# A nanobody against an I42 family protease inhibitor

The target was a protease inhibitor I42 family protein from Micrococcaceae, possibly just one domain of it, and the binder was a nanobody. All structures and binding effects described here were computed, so however believable they look, none is a measurement.

Target sequence: MINVVAGEMFTVDFRATPSTGYQWSVTGIPDAVELVENRFVPDGPAADPAPRAGAGGTHTFTFLANHNGRIVLHFELKRVWEETGIDHRDVAVTIG

Starting nanobody: QVQLQESGGGLVQAGGSLRLSCAASGSISSRNAMGWYRQAPGKQREFVAISNPRYTYYAGSVKGRFTISRDNAKNTVYLQMNSLEPEDTAVYYCNVYEERDFYWGQGTQVTVSA

Folding the sequences together gives this model.
């Protein structure tokens, strides 16, 4: 559960490993929020759990809360051409 | 937490077969996605195969020649590689999607000679 005030920004973070082809995405963004940034920051060398594998990191979605309300953001981890993902996460947000 | 160890790589002539194994040191749910990837020298890692409860999927270049399988009692995933070609030469890595992240093995070398 995320609690924010209208006019504030908030983030949702995920572990990501781009070399697998799996990407987090969000669908059906309600009008109460706006996606303003979507970026990936790789781990540093000390945080790489599999040095021979492609580096993992953190994928951050940044939203602007536009209007009071309660919403749910739906995220899915999938490859672009596959119909279903291997993970999902629903994030409840209260804007007040 | 999960540690993966690949084995079964080696040198083989074109047309030959190898069976790769990937043993996990911790418990792995049968519901978790497990996969195989490979990386040739100077190239980016590429997808080979993945198995999860809903489907098994292969890269087009290996479909029909490679088979992924699992033995949950042994915490092991396999890659049966048939009709090997020189372009299959690479370090092969297994992985598992667990605790919302991917965990990788150390890799095993497969070399296919003409």
């Amino acid at each position: 559960m995320i609690n924010v005030v209208a006019g504030e920004m908030f983030t949702v973070d995920f572990r990501a490993t781009p070399s697998t082809g799996y990407q987090w995405s969000v669908t059906g963004i309600p009008d109460a929020v706006e996606l303003v940034e979507n970026r990936f920051v790789p781990d540093g060398p000390a945080a790489d759990p599999a040095p021979r594998a492609g580096a993992g990191g953190t994928h951050t979605f940044t939203f602007l809360a536009n209007h009071n309300g309660r919403i749910v953001l739906h995220f899915e981890l999938k490859r672009v051409w596959e119909e279903t993902g291997i993970d999902h996460r629903d994030v409840a947000v209260t804007i007040g | 937490q999960v540690q993966l160890q690949e084995s079964g790589g080696g040198l083989v002539q074109a047309g030959g077969s190898l069976r790769l194994s990937c043993a996990a040191s911790g418990s792995i749910s049968s519901r978790n996605a497990m996969g195989w990837y490979r990386q040739a020298p100077g190239k980016q890692r590429e997808f080979v195969a993945i198995s999860n409860p809903r489907y098994t999927y292969y890269a087009g270049s290996v479909k029909g020649r490679f088979t992924i399988s699992r033995d949950n009692a042994k915490n092991t995933v396999y890659l049966q590689m048939n009709s090997l070609e020189p372009e299959d030469t690479a370090v092969y890595y297994c992985n598992v999607y667990e605790e919302r992240d991917f965990y990788w093995g150390q890799g095993t070398q497969v070399t296919v000679s003409a």

Numbering runs sequentially along each chain, without an antibody scheme.

In the starting pose, the nanobody's CDR3 lay against the target's strands. Tyr97 touched target Leu77, Ile86 and Asp87, hydrogen-bonding to the last, while Arg100 and Asp101 formed salt bridges with target Asp87 and Arg15, respectively. Phe102 rested on the target's Thr20, Tyr22 and Ile86. From CDR2, Ile50 met target Tyr22 and Tyr55 hydrogen-bonded to target Glu82. Framework residues Tyr37, Arg45, Phe47 and Trp104 covered target surface around Thr20, Ala53 and Arg79.

A script chose the edits, making each mutant from the best design so far and comparing the two.

## CDR1 and CDR2 near the target's Ile86 and Thr84

The first edit, A33P, replaced a CDR1 alanine that only grazed the target's Ile86. Computed binding went up, and the edit was kept. Pro33 sat snugly against Ile86, its ring probably offering more nonpolar surface than a methyl group could.

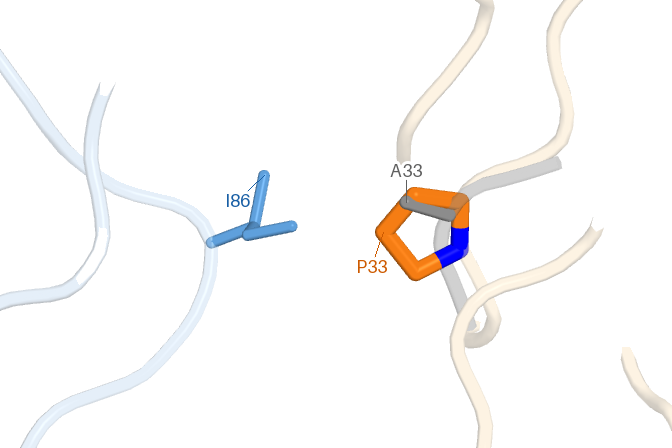
A33P beside target Ile86, with the old side chain gray, the new one orange and target residues blue. Throughout, dashed lines are the polar contacts of just the one model drawn; the text follows the consensus of the predictions, so the two can differ.

R54Y changed a CDR2 arginine that just reached the target's Thr84. Predicted affinity was far lower, and the mutant could not be placed reliably on the target. So slight an original contact did not explain the drop.

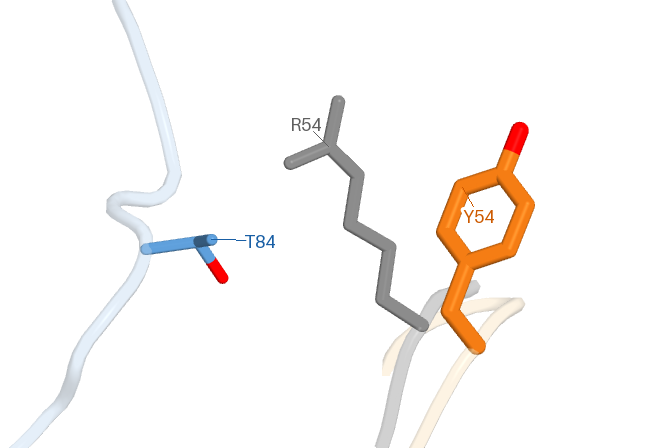
R54Y near target Thr84, overlaid on the earlier design's pose.

## CDR3 and CDR2 position 57

Arg100 paired with the target's Asp87 and leaned on its Arg89. The edit R100N was predicted to be damaging. The pose became uncertain, plausibly because a short, neutral asparagine could not maintain the salt bridge.

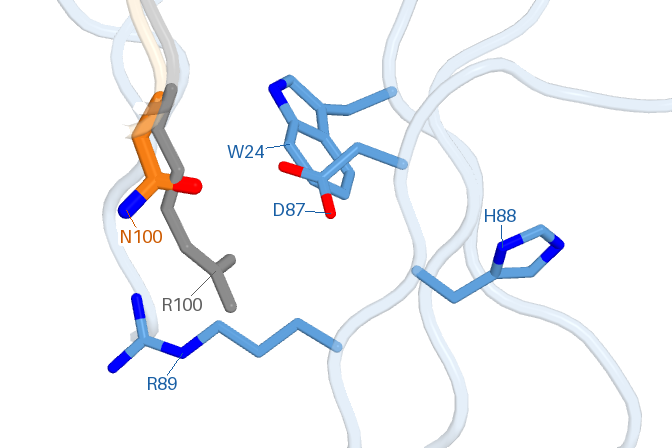
R100N with target Trp24, Asp87, His88 and Arg89.

Y57F removed the hydroxyl from a tyrosine lying against the target's Arg79. It was predicted to be tolerated, but brought no clear gain and was not kept. Phe57 contacted target Trp81 instead, suggesting that the hydroxyl contributed little.

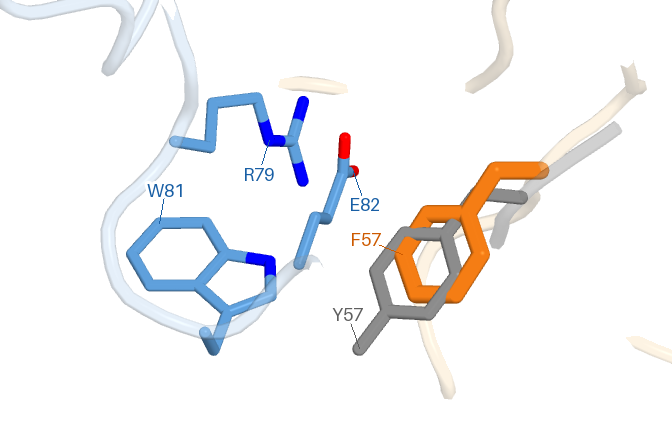
Y57F with target Arg79, Trp81 and Glu82.

The next mutant combined Y57Q, at that same Arg79 contact, with F102M, replacing a ring that now touched the target's Thr17, Thr20, Tyr22 and Ile86. Computed binding went down sharply, and no dependable pose emerged. Both edits removed aromatic surface, and either could have been responsible.

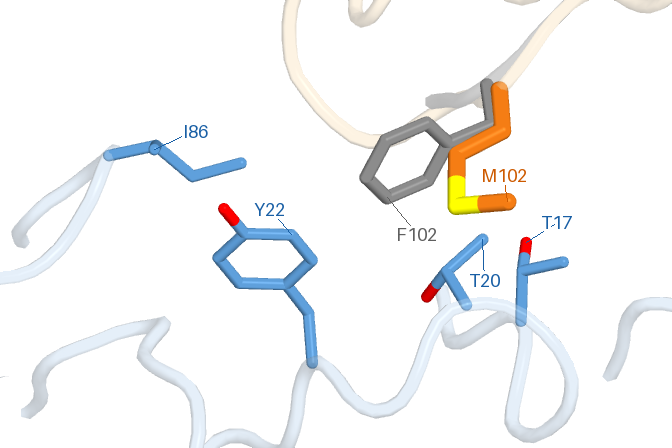
F102M overlaid on the earlier pose, with target Thr17, Thr20, Tyr22 and Ile86.

R100K and D101Q together altered the residues bridging to the target's Asp87 and Arg15. The pair was predicted to be severely damaging, leaving the binding position unresolved. Lysine preserved a charge whereas glutamine removed one, making D101Q the likelier suspect, though this mutant could not separate them.

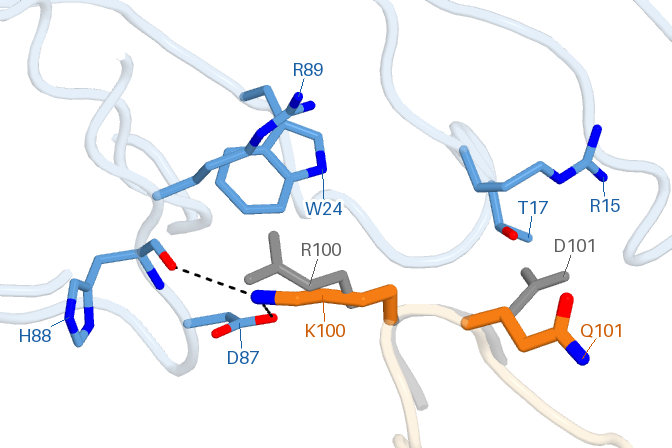
R100K and D101Q with target Arg15, Thr17, Trp24, Asp87, His88 and Arg89.

F102D put an acid in place of the ring nestled among the target's Thr17, Thr20, Tyr22 and Ile86. Predicted affinity was much lower, with no trustworthy pose. Aspartate probably filled too little of this space, and burying its charge would have been costly.

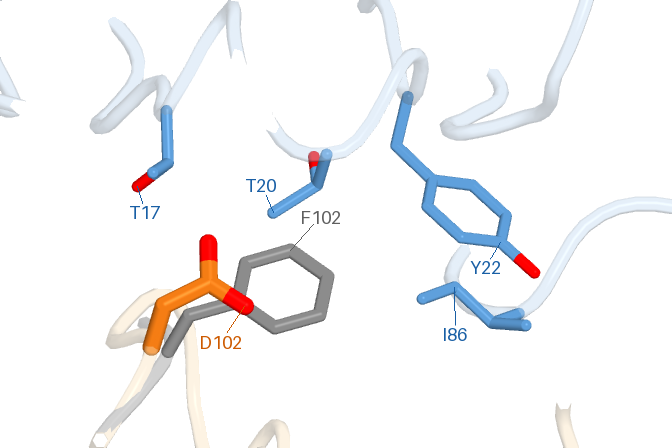
F102D overlaid on the earlier pose, with target Thr17, Thr20, Tyr22 and Ile86.

## CDR2 along the target's Tyr22, Arg79 and Glu82

I50D put an acid in place of the isoleucine resting on the target's Tyr22. Computed binding went up, making this the best design so far. Asp50 hydrogen-bonded to Tyr22 and formed a salt bridge with target Arg79. The nanobody's Tyr37 also traded its hydrogen bond to the target's Thr20 backbone for one to Arg79, while Phe102 lost touch with target Ile86. The new polar partnerships apparently outweighed those losses and the nearby negative charge of target Glu82.

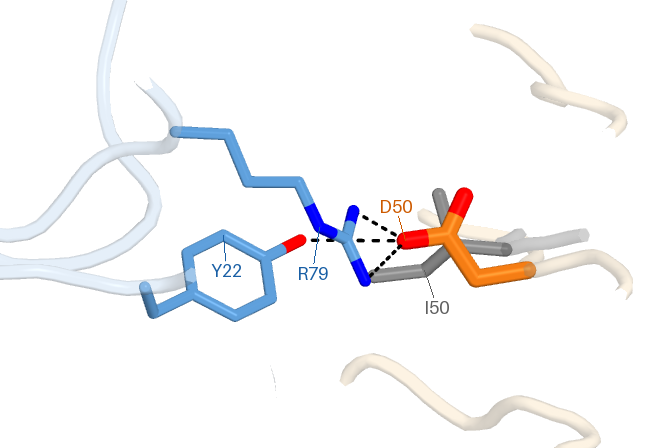
I50D with target Tyr22 and Arg79.

Y55N, at a tyrosine by then only brushing the target's Thr84, was paired with R100K, at the salt bridge to target Asp87. Predicted affinity was about the same, and neither edit was carried forward. Asn55 hydrogen-bonded to Thr84, and the nanobody's Asn52 to target Tyr22. Lys100 kept the salt bridge and bonded to the target's His88 backbone, suggesting that either positive side chain could serve there.

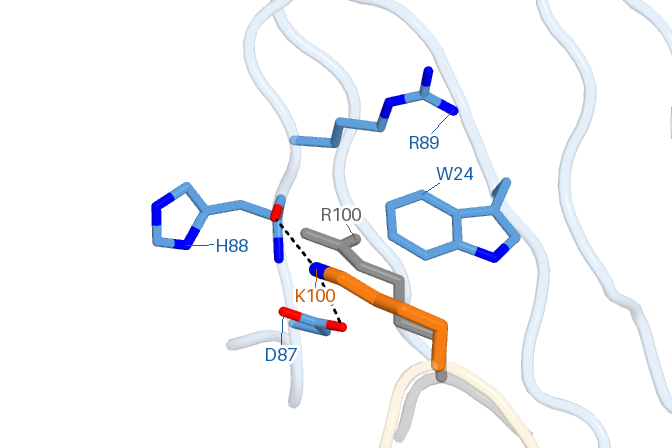
R100K with target Trp24, Asp87, His88 and Arg89.

Tyr57 now lay against the target's Glu82. Swapping it for histidine, Y57H, was predicted to be advantageous, and the edit stayed. His57 held that contact and added a hydrogen bond, perhaps because its smaller ring placed a donor within reach of the carboxylate.

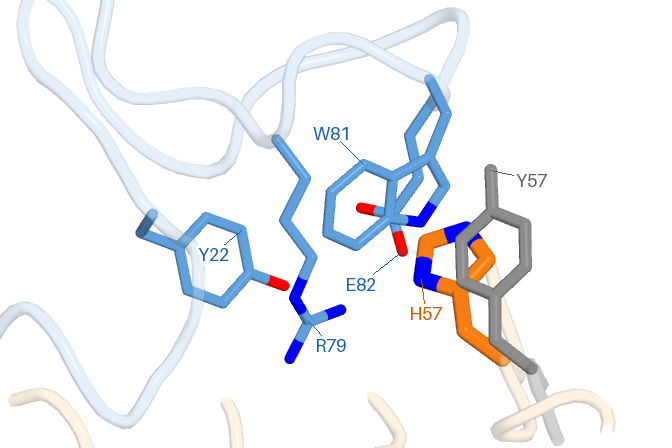
Y57H with target Tyr22, Arg79, Trp81 and Glu82.

## CDR3 on the target's helix and strands

F102I exchanged the ring touching the target's Thr17, Thr20 and Tyr22 for a branched aliphatic side chain. Computed binding went down steeply, and the model found no convincing placement. Nonpolar character alone seemed insufficient, which pointed to phenylalanine's size and flat shape.

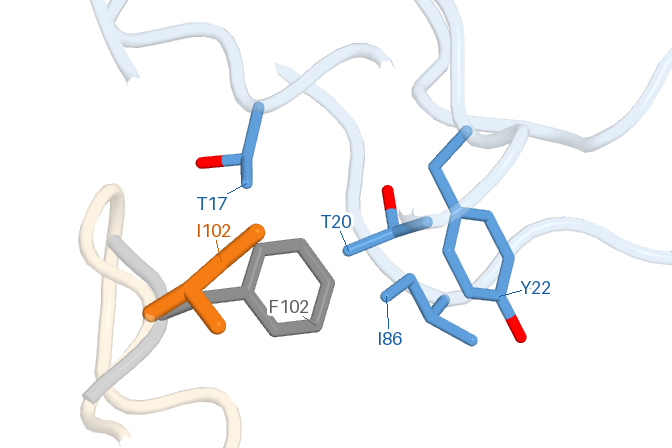
F102I overlaid on the earlier pose, with target Thr17, Thr20, Tyr22 and Ile86.

Y55H changed the light contact with target Thr84, while Y97I replaced the tyrosine that spanned target Leu77, Ile86 and Asp87. Together they were predicted to be highly damaging, and the pose was uncertain. Tyr97 had more to lose, including its hydrogen bond to Asp87, but neither edit was tested alone.

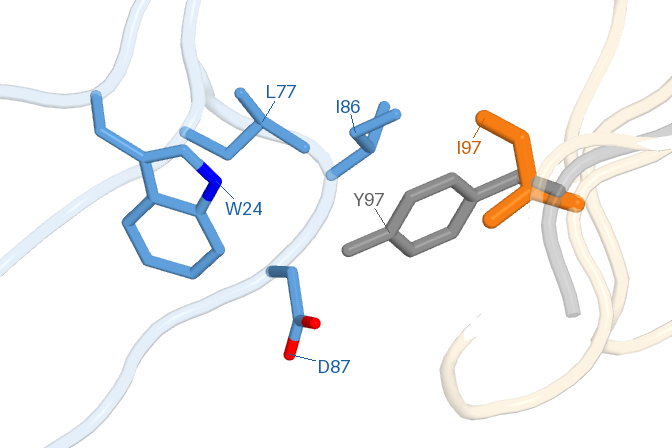
Y97I overlaid on the earlier pose, with target Trp24, Leu77, Ile86 and Asp87.

D101N neutralized the aspartate paired with the target's Arg15 while hardly changing its shape. Predicted affinity was far lower. Asn101 made only glancing contact with Arg15, strongly suggesting that the negative charge mattered.

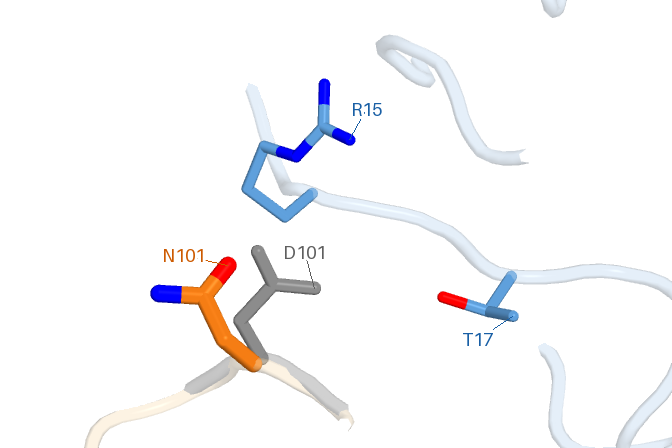
D101N with target Arg15 and Thr17.

## The edge of CDR2 and the Arg15 salt bridge

R54G removed the side chain skimming target Thr84, and H57Y replaced the histidine bonded to target Glu82. The combination was predicted to be tolerated, and the best design so far stood. Gly54 had no consistent target contact, and Tyr57 only brushed target Trp81 and Glu82. Glycine may have offset the loss of histidine, but the contacts did not show how.

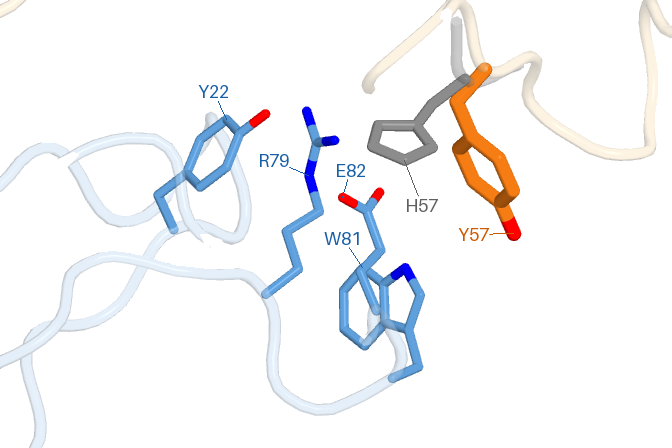
H57Y with target Tyr22, Arg79, Trp81 and Glu82.

H57W enlarged the ring next to target Glu82, while D101E lengthened the acid facing target Arg15. Computed binding went down by a wide margin. Trp57 lay against target Trp81 instead of Glu82, and Glu101 still made the salt bridge. Either the bulkier ring or the longer acid may have fitted poorly, so retaining the charge pair was no guarantee.

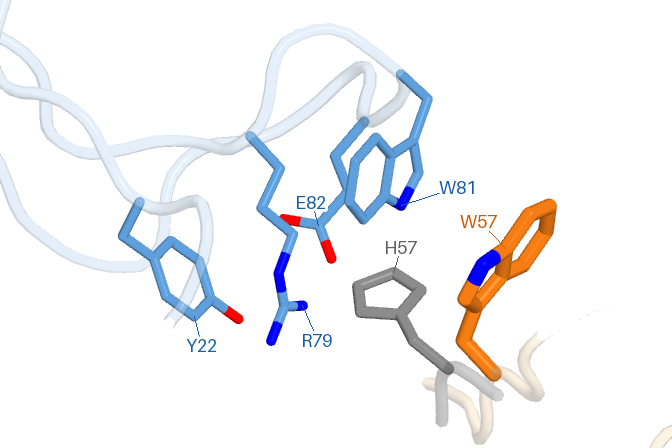
H57W with target Tyr22, Arg79, Trp81 and Glu82.

N52V and R54Y changed residues in marginal contact with the target's Ile86 and Thr84, respectively. Predicted affinity was higher, and both edits were kept. Val52 settled against Ile86, Tyr54 made no lasting target contact, and His57 lost its hydrogen bond to target Glu82. Valine's nonpolar fit was a plausible contributor, but it was never tested alone, and the contacts did not explain why R54Y fared so differently in this setting.

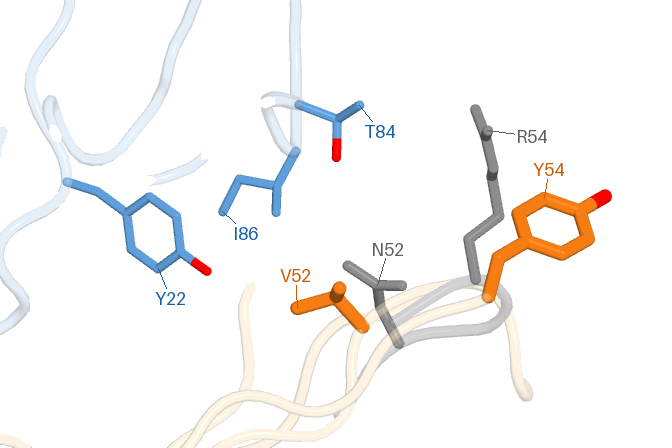
N52V and R54Y with target Tyr22, Thr84 and Ile86.

H57Y, at the remaining contact with target Glu82, was combined with D101K, which reversed the charge facing target Arg15. This mutant was predicted to be very damaging and had no reliable pose. Repulsion between lysine and arginine was the likely cause, although the tyrosine could have contributed.

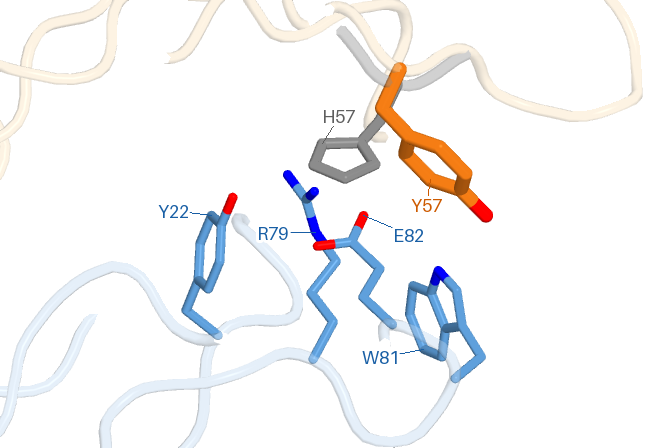
H57Y overlaid on the earlier pose, with target Tyr22, Arg79, Trp81 and Glu82.

## The whole interface

The best design overall carried A33P, I50D, N52V, R54Y and Y57H. Its predicted affinity was far higher than the starting nanobody's, and its interface was modelled with confidence.

Final nanobody: QVQLQESGGGLVQAGGSLRLSCAASGSISSRNPMGWYRQAPGKQREFVADSVPYYTHYAGSVKGRFTISRDNAKNTVYLQMNSLEPEDTAVYYCNVYEERDFYWGQGTQVTVSA

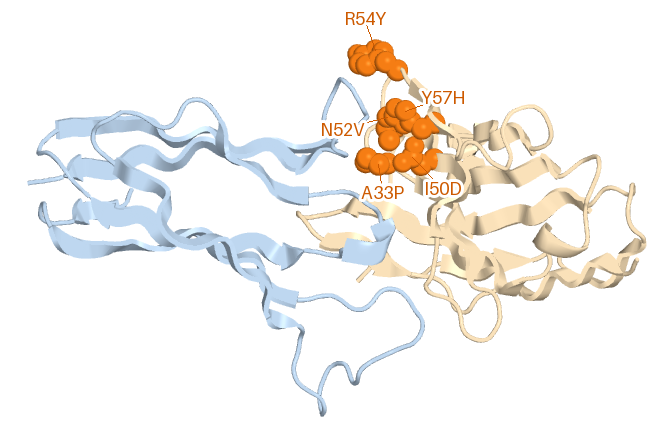
The final complex, with the target pale blue, the binder pale orange and side chains that differ from the start as orange spheres.

The predictions favored keeping the CDR3 core: an aspartate at 101 facing target Arg15, a phenylalanine at 102 against target Thr17, Thr20 and Tyr22, and a positive residue at 100 for target Asp87. Tyr97, spanning target Leu77, Ile86 and Asp87, also looked worth preserving, on less direct evidence. Framework residues Tyr37, Arg45, Phe47 and Trp104 remained in the interface but went untested.

Around that core, the predictions favored compact nonpolar side chains against target Ile86, with proline at 33 and, less certainly, valine at 52. They also favored an aspartate at 50 to engage target Tyr22 and Arg79, and a histidine at 57 beside target Glu82. Positions 54 and 55 lay at the fringe and showed no clear preference. The changes to avoid, by these predictions, were removing the charge at 100, neutralizing or reversing it at 101, and giving up the aromatic ring at 102.